Researcher: How does a small helical binder grip a sheet where greasy and aromatic side chains lie among charged ones? The target is the YokE-like PH domain-containing protein from Symmachiella, possibly just one domain of it.

Target: MKLSVKQPLEITDCRTTELDGRHYLIFQVVGPRRLLFGTVRGELTFYHAGYKLITTQGKGLTRLNSIDYMTMVERDGQFELQAEMKPNNDSGTKATLRRIAITTDRDVAVTIWRALAEIGFPLGQGITS

Starting minibinder: DLFAGFFDQVRGRPPVDQLSDFIDVVYANIAAGSASLRDLRGGKRLLIRRLRRALREHPDDPDWDRAIRDARDALRVLERAIREAERAAQ

Computed backbone of the complex, before any changes:
Amino acid sequence: MKLSVKQPLEITDCRTTELDGRHYLIFQVVGPRRLLFGTVRGELTFYHAGYKLITTQGKGLTRLNSIDYMTMVERDGQFELQAEMKPNNDSGTKATLRRIAITTDRDVAVTIWRALAEIGFPLGQGITS
Amino acid sequence: DLFAGFFDQVRGRPPVDQLSDFIDVVYANIAAGSASLRDLRGGKRLLIRRLRRALREHPDDPDWDRAIRDARDALRVLERAIREAERAAQ
């Protein structure tokens, strides 16, 4: 069976912190249950040079300079954090939309957007109070 | 080990950027509380190895000055995080 649909991870906890004057935004996240691999659980950490994902299935790193801009999309009472990714000609990577995380809580979405601005992420269409 | 395989993941990038990226991820994992004591000790060993390599291979290279300085600062932050984790384990 082929799992071809990408879905954003659901935020179960969201917080901000500082270390040595640098700001961090941290999500605890869960993904949909997969037939052969169970539910993906993970942690996203956003920082001045990008974000990292640590999951039960592996680790990933996304550099800030690979991101065109972040967006926050409101749809059906849900708020979805997305990244518009730059193409990378050396690797053959095309410009793509990456669906990162979702919450149903507007206050959480506003907090996320404000924190990404404070960290220094390039921001496109977002959300205000 | 949280930091294991990091440099495999960033291979192909300029080596100075690999070190800078590692330093940034070390800070991020400490800030997030994601690193166990074992992870912190492993990260310290890896940082020391890469810092020593940088000093040996790029001793007078201005392109490396910031990354080397930042690596030394990150080592101090790691050592502090390790001490705190050791106290918490008592």

Modeller: Every structure and binding outcome here is computed, not measured. The binder's second helix lies across the target's strands, with the first helix alongside. Each round is compared with the baseline, the best design so far.

Researcher: What about S34Q? The binder's S34, in a loop, hydrogen-bonds to target E43.

Modeller: It is heavily disfavored by the calculation, and no reliable pose emerges. Glutamine may be too long to bond where serine does.

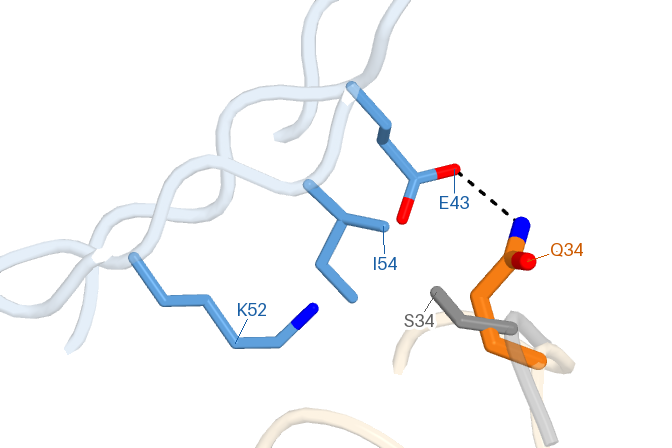
S34Q near target E43, K52 and I54, with the old side chain gray, the new one orange and target residues blue. Dashes in these pictures mark polar contacts in a single prediction; the text goes by what most predictions agree on, which may be fewer bonds.

Researcher: And D17E? That helix 2 aspartate has no lasting contact with the target.

Modeller: The score is essentially level, so D17 stays. The longer glutamate forms a salt bridge with target R63, but an exposed ion pair may barely repay the loss of water and flexibility.

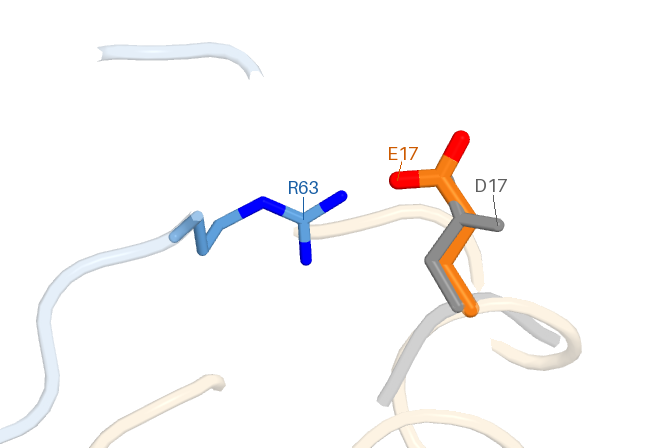
D17E beside target R63.

Researcher: What does A28G do? In helix 2, A28 rests against target Y24 and Y47.

Modeller: The modelled interface deteriorates sharply, leaving no trustworthy placement. Losing the methyl group probably costs both contact with the tyrosines and helix stability.

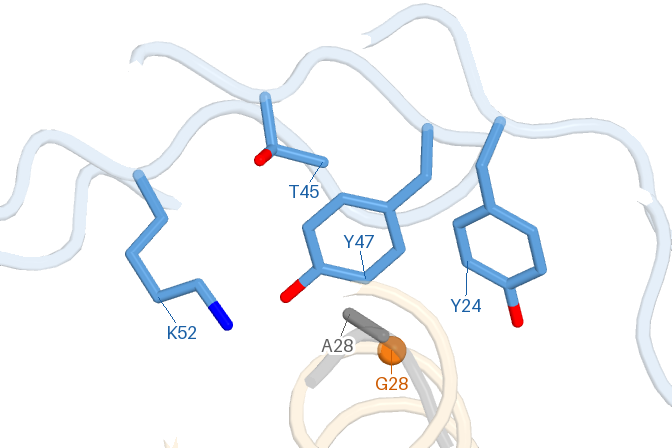
A28G among target Y24, T45, Y47 and K52.

Researcher: D21W replaces a helix 2 salt bridge to target R63.

Modeller: That variant is expected to be a weaker binder. Tryptophan lies against target L61 and R63, which apparently does not make up for the lost charge pairing.

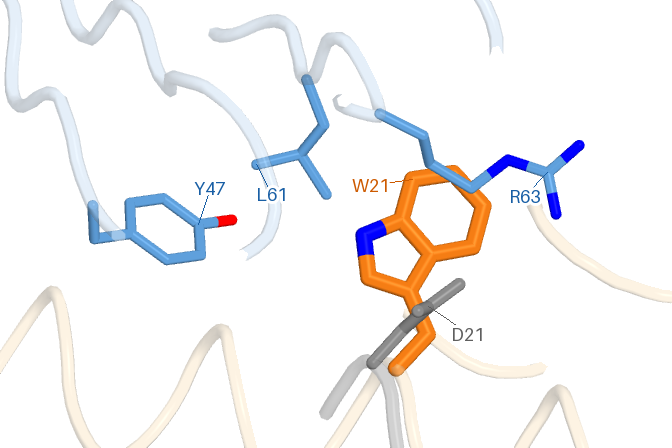
D21W with target Y47, L61 and R63.

Researcher: How about D21A/D24E? Besides the D21 bridge, this involves D24, which pairs with target R22, hydrogen-bonds to H48 and nestles against Y47, H48 and A49.

Modeller: The pair is far inferior by the score. A21 makes no stable contact, while E24 keeps R22 and H48 but loses Y47 and A49. Either edit could be responsible, or both.

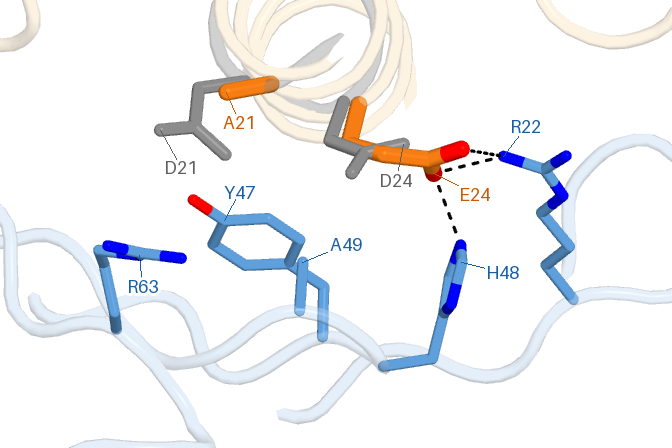
D21A/D24E with target R22, Y47, H48, A49 and R63.

Researcher: Next is D17Q/R80Q. D17 has no regular partner, and R80, in helix 4, forms a salt bridge with target D20.

Modeller: The calculation strongly disfavors it. Q17 touches target R63, and Q80 loses hold of the target. The broken bridge is a plausible cause, but the edits are not separated.

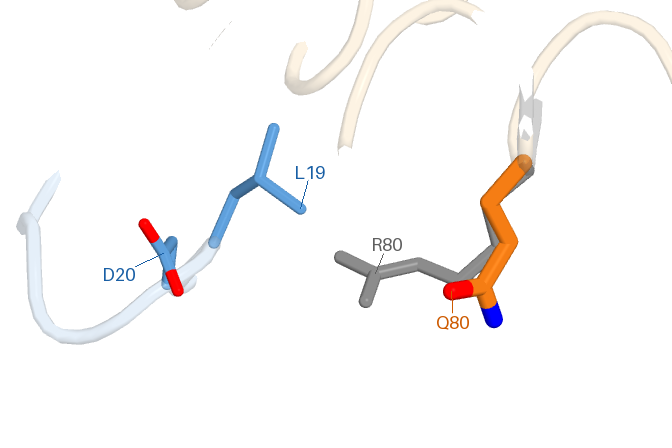
R80Q near target L19 and D20.

Researcher: What of A31E? A31 sits on helix 2 against target L19 and Y24.

Modeller: A much weaker binder is expected, with no dependable pose. Glutamate would likely push both bulk and charge into a close, nonpolar contact.

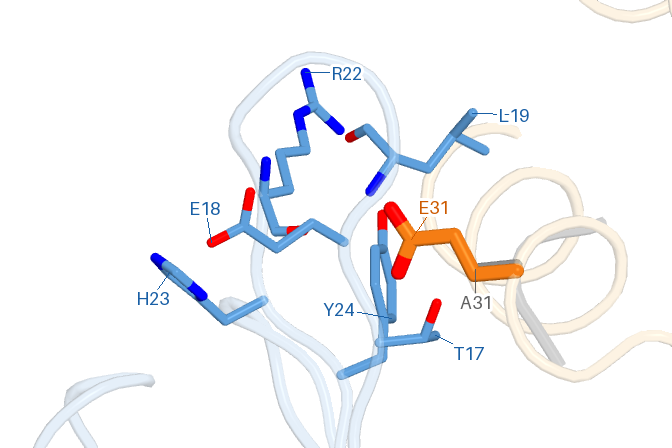
A31E laid onto the earlier design's pose, near target T17, L19, R22 and Y24.

Researcher: Y27F removes a hydroxyl from the helix 2 ring that contacts target L19 and D20.

Modeller: It is inferior by the score. Phenylalanine keeps L19 but trades D20 for R22, suggesting that the hydroxyl suits the polar edge of this patch.

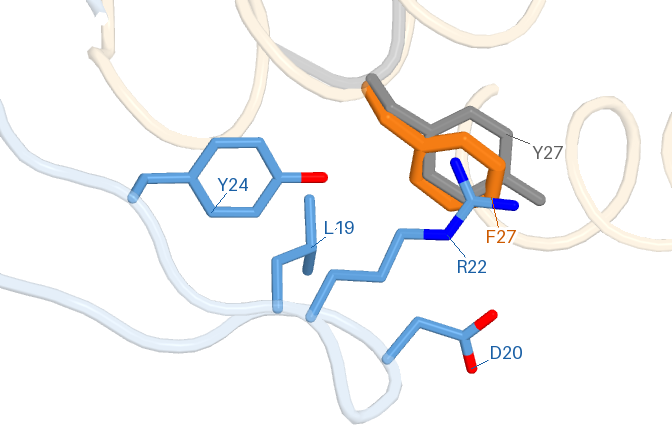
Y27F with target L19, D20, R22 and Y24.

Researcher: And R13L? The binder's loop residue R13 lies against target R63, positive beside positive.

Modeller: The modelled interface deteriorates. Leucine still touches R63 and removes the like charge, but a nonpolar group may be a poor neighbor for that arginine.

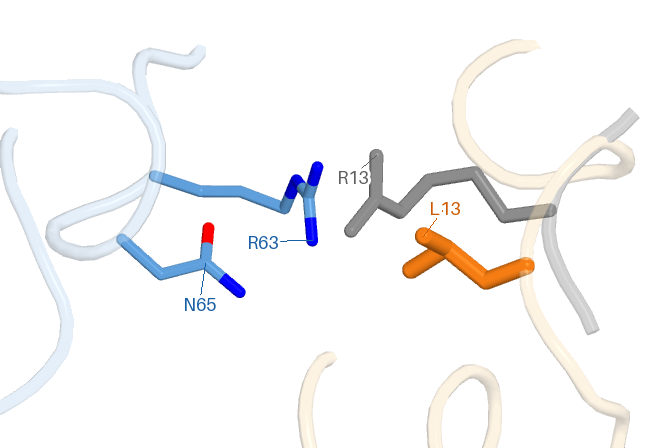
R13L near target R63 and N65.

Researcher: What happens with D24W, at the aspartate that engages target R22 and the Y47 to A49 loop?

Modeller: The score is greatly inferior, and the binder finds no convincing position. Tryptophan cannot form the salt bridge and is probably too large for the space.

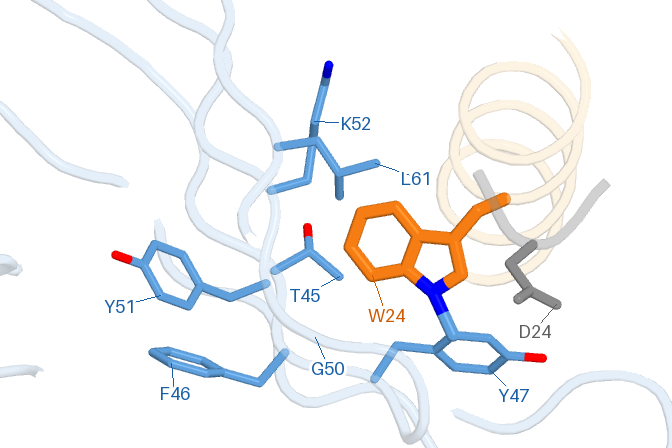
D24W with target T45, Y47, K52 and L61.

Researcher: A28I changes the alanine facing target Y24 and Y47.

Modeller: It is expected to be a far weaker binder, and its placement is uncertain. Isoleucine presumably needs more room than the tyrosines leave.

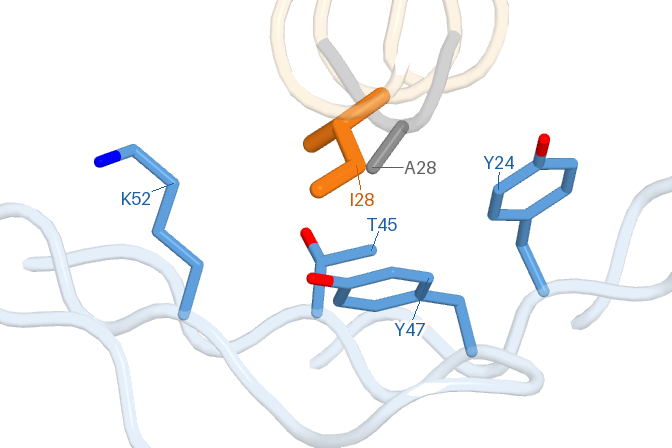
A28I among target Y24, T45, Y47 and K52.

Researcher: What about F6L/L55R? F6, in helix 1, only grazes target L61, and L55, in helix 3, has no persistent target contact.

Modeller: The calculation favors the pair, which becomes the baseline. L6 settles against target K59 and L61, and binder Q9 now reaches L61, though binder L2 loses its backbone hydrogen bond to K59. R55 stays off the target. Helix 1 may seat better, but this round cannot divide the credit.

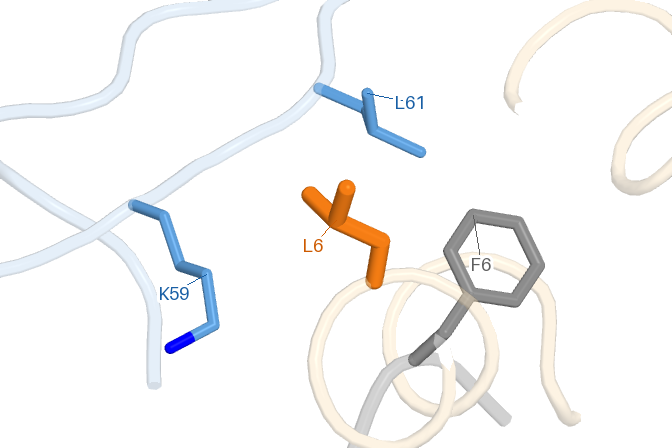
F6L beside target K59 and L61.

Researcher: And A28V, at the same alanine against target Y24 and Y47?

Modeller: The modelled interface deteriorates badly. Valine touches both tyrosines plus target T45 and K52, and binder Y27 gains a hydrogen bond to D20. However, binder D24 loses its close fit against H48, and R80 its bridge to D20. Extra bulk seems to shift the helix. With glycine and isoleucine also costly, alanine looks like the size that fits.

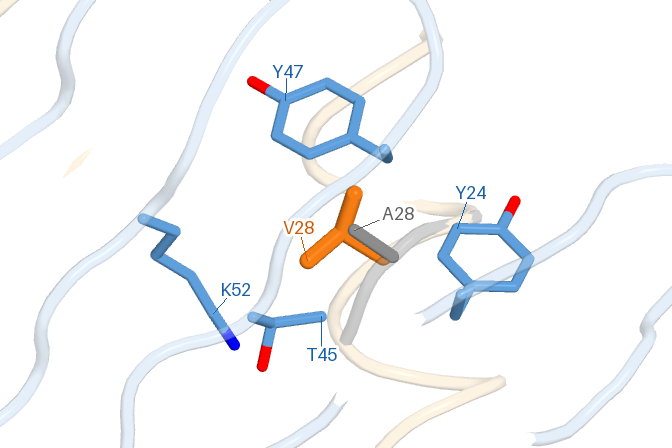
A28V among target Y24, T45, Y47 and K52.

Researcher: Take L6F/A31L. L6 lies on target K59 and L61, and A31 on L19 and Y24.

Modeller: Together they are strongly disfavored by the calculation, with no credible pose. Crowding at position 31 would fit the glutamate result, but position 6 changes too.

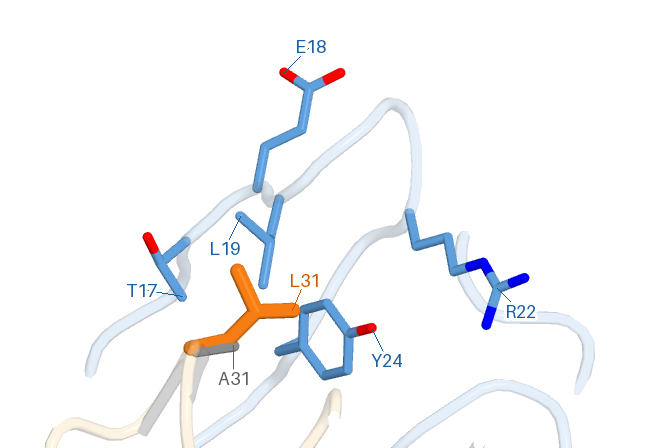
A31L laid onto the earlier design's pose, near target T17, L19, R22 and Y24.

Researcher: What about A31V alone, at that contact with target L19 and Y24?

Modeller: By the score it is far inferior. Valine keeps both partners and adds a backbone hydrogen bond to target R15, but binder A28 loses Y24 and I30 loses L19. Even modest bulk appears to lever its neighbors away.

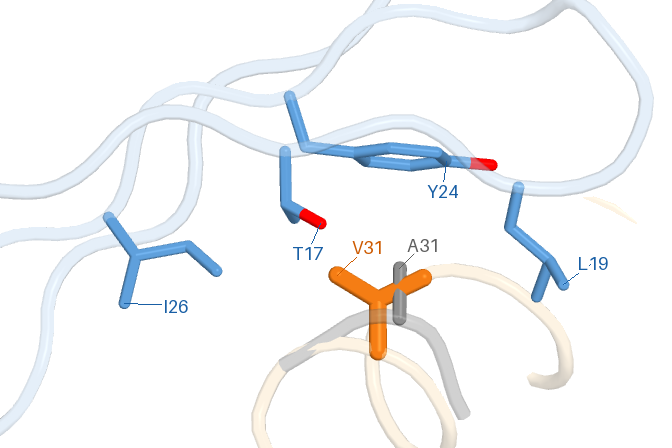
A31V with target T17, L19, Y24 and I26.

Researcher: R50Q changes a helix 3 residue with no sustained target contact.

Modeller: This is expected to be a stronger binder and becomes the baseline. Q50 makes no lasting contact either, so the contacts do not explain the gain.

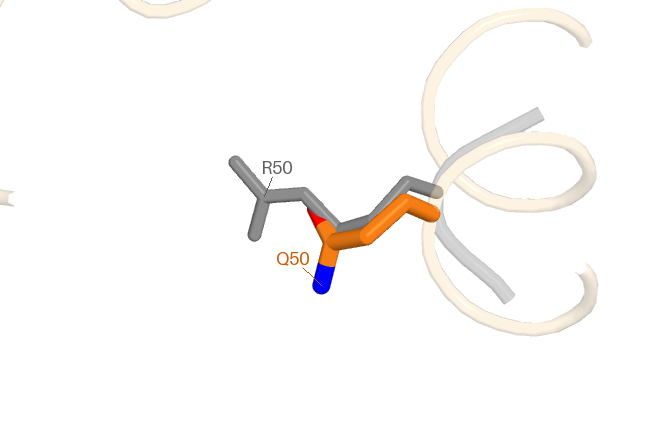
R50Q, with no target residue close enough to be drawn.

Researcher: How does R13Q fare, at the arginine next to target R63?

Modeller: The calculation has no real preference, and R13 stays. Glutamine keeps the contact and hydrogen-bonds to R63. Given the leucine result, polarity seems to matter here more than charge.

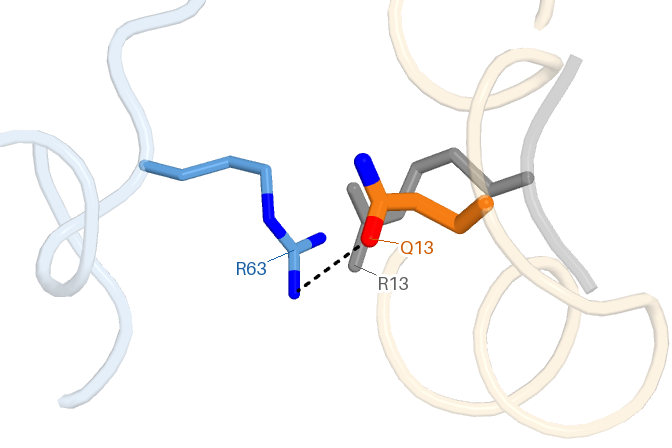
R13Q beside target R63.

Researcher: And L6F by itself, replacing the leucine on target K59 and L61?

Modeller: It is disfavored by the calculation. Phenylalanine touches only L61. Binder L2 and A4 gain backbone hydrogen bonds to K59, but L2 loses its nonpolar contact there and Q9 leaves L61. This isolates a preference for leucine, probably because it lets helix 1 fit more snugly.

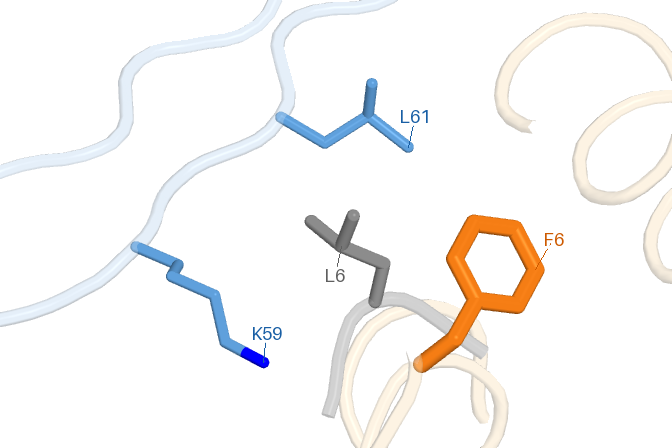
L6F beside target K59 and L61.

Researcher: What does Q9L do? Q9, in helix 1, touches target L61.

Modeller: The modelled interface improves, and the edit joins the baseline. Leucine spreads over target K59, G60 and L61, likely extending the nonpolar contact made by binder L2 and L6.

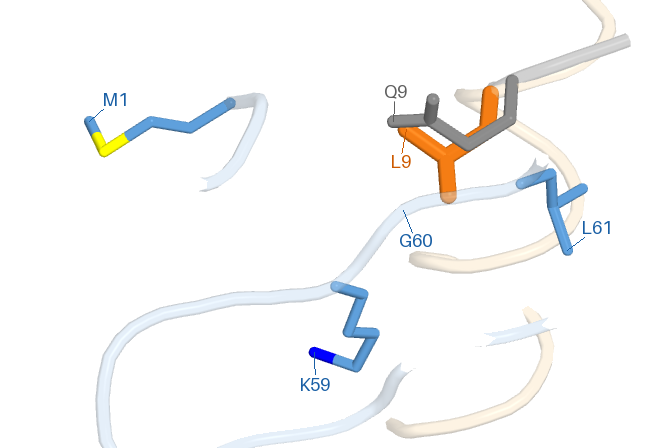
Q9L with target M1, K59, G60 and L61.

Researcher: Which design is best overall?

Modeller: The one carrying F6L/Q9L/R50Q/L55R. It is far superior to the start by the score, and its interface is predicted with confidence.

Final design: DLFAGLFDLVRGRPPVDQLSDFIDVVYANIAAGSASLRDLRGGKRLLIRQLRRARREHPDDPDWDRAIRDARDALRVLERAIREAERAAQ

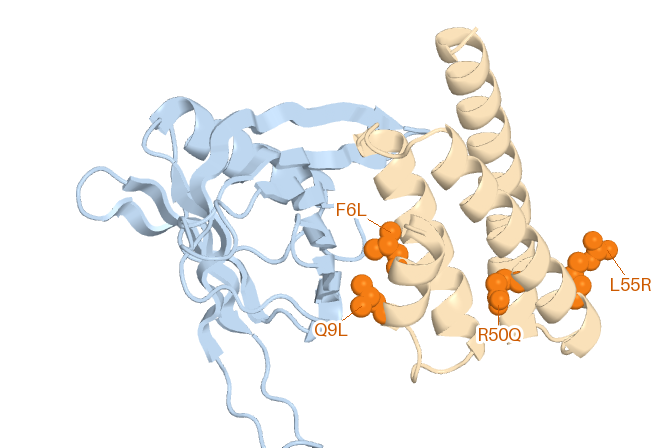
The whole final complex, with the target pale blue, the binder pale orange and side chains that differ from the start as orange spheres.

Researcher: So what does this target want from a binder?

Modeller: The predictions favor a close-fitting helix 2, with alanine at 28 against target Y24 and Y47 and at 31 against L19 and Y24. On helix 1, they favor leucines at 6 and 9, which join L2 in covering the strand surface around target K59 and L61.

Around those contacts, they favor aspartate at 24 for target R22 and H48, tyrosine at 27 for L19 and D20, serine at 34 for E43, and a polar residue at 13 beside R63. Binder D21 and R80 are sensible to keep, although their salt bridges are absent from the final model and R80 is never edited alone.

The calculation argues against anything larger than alanine at 28 or 31, glycine at 28, phenylalanine at 6 or 27, and tryptophan at 21 or 24. An added contact is no assurance of stronger predicted binding, especially when it displaces its neighbors.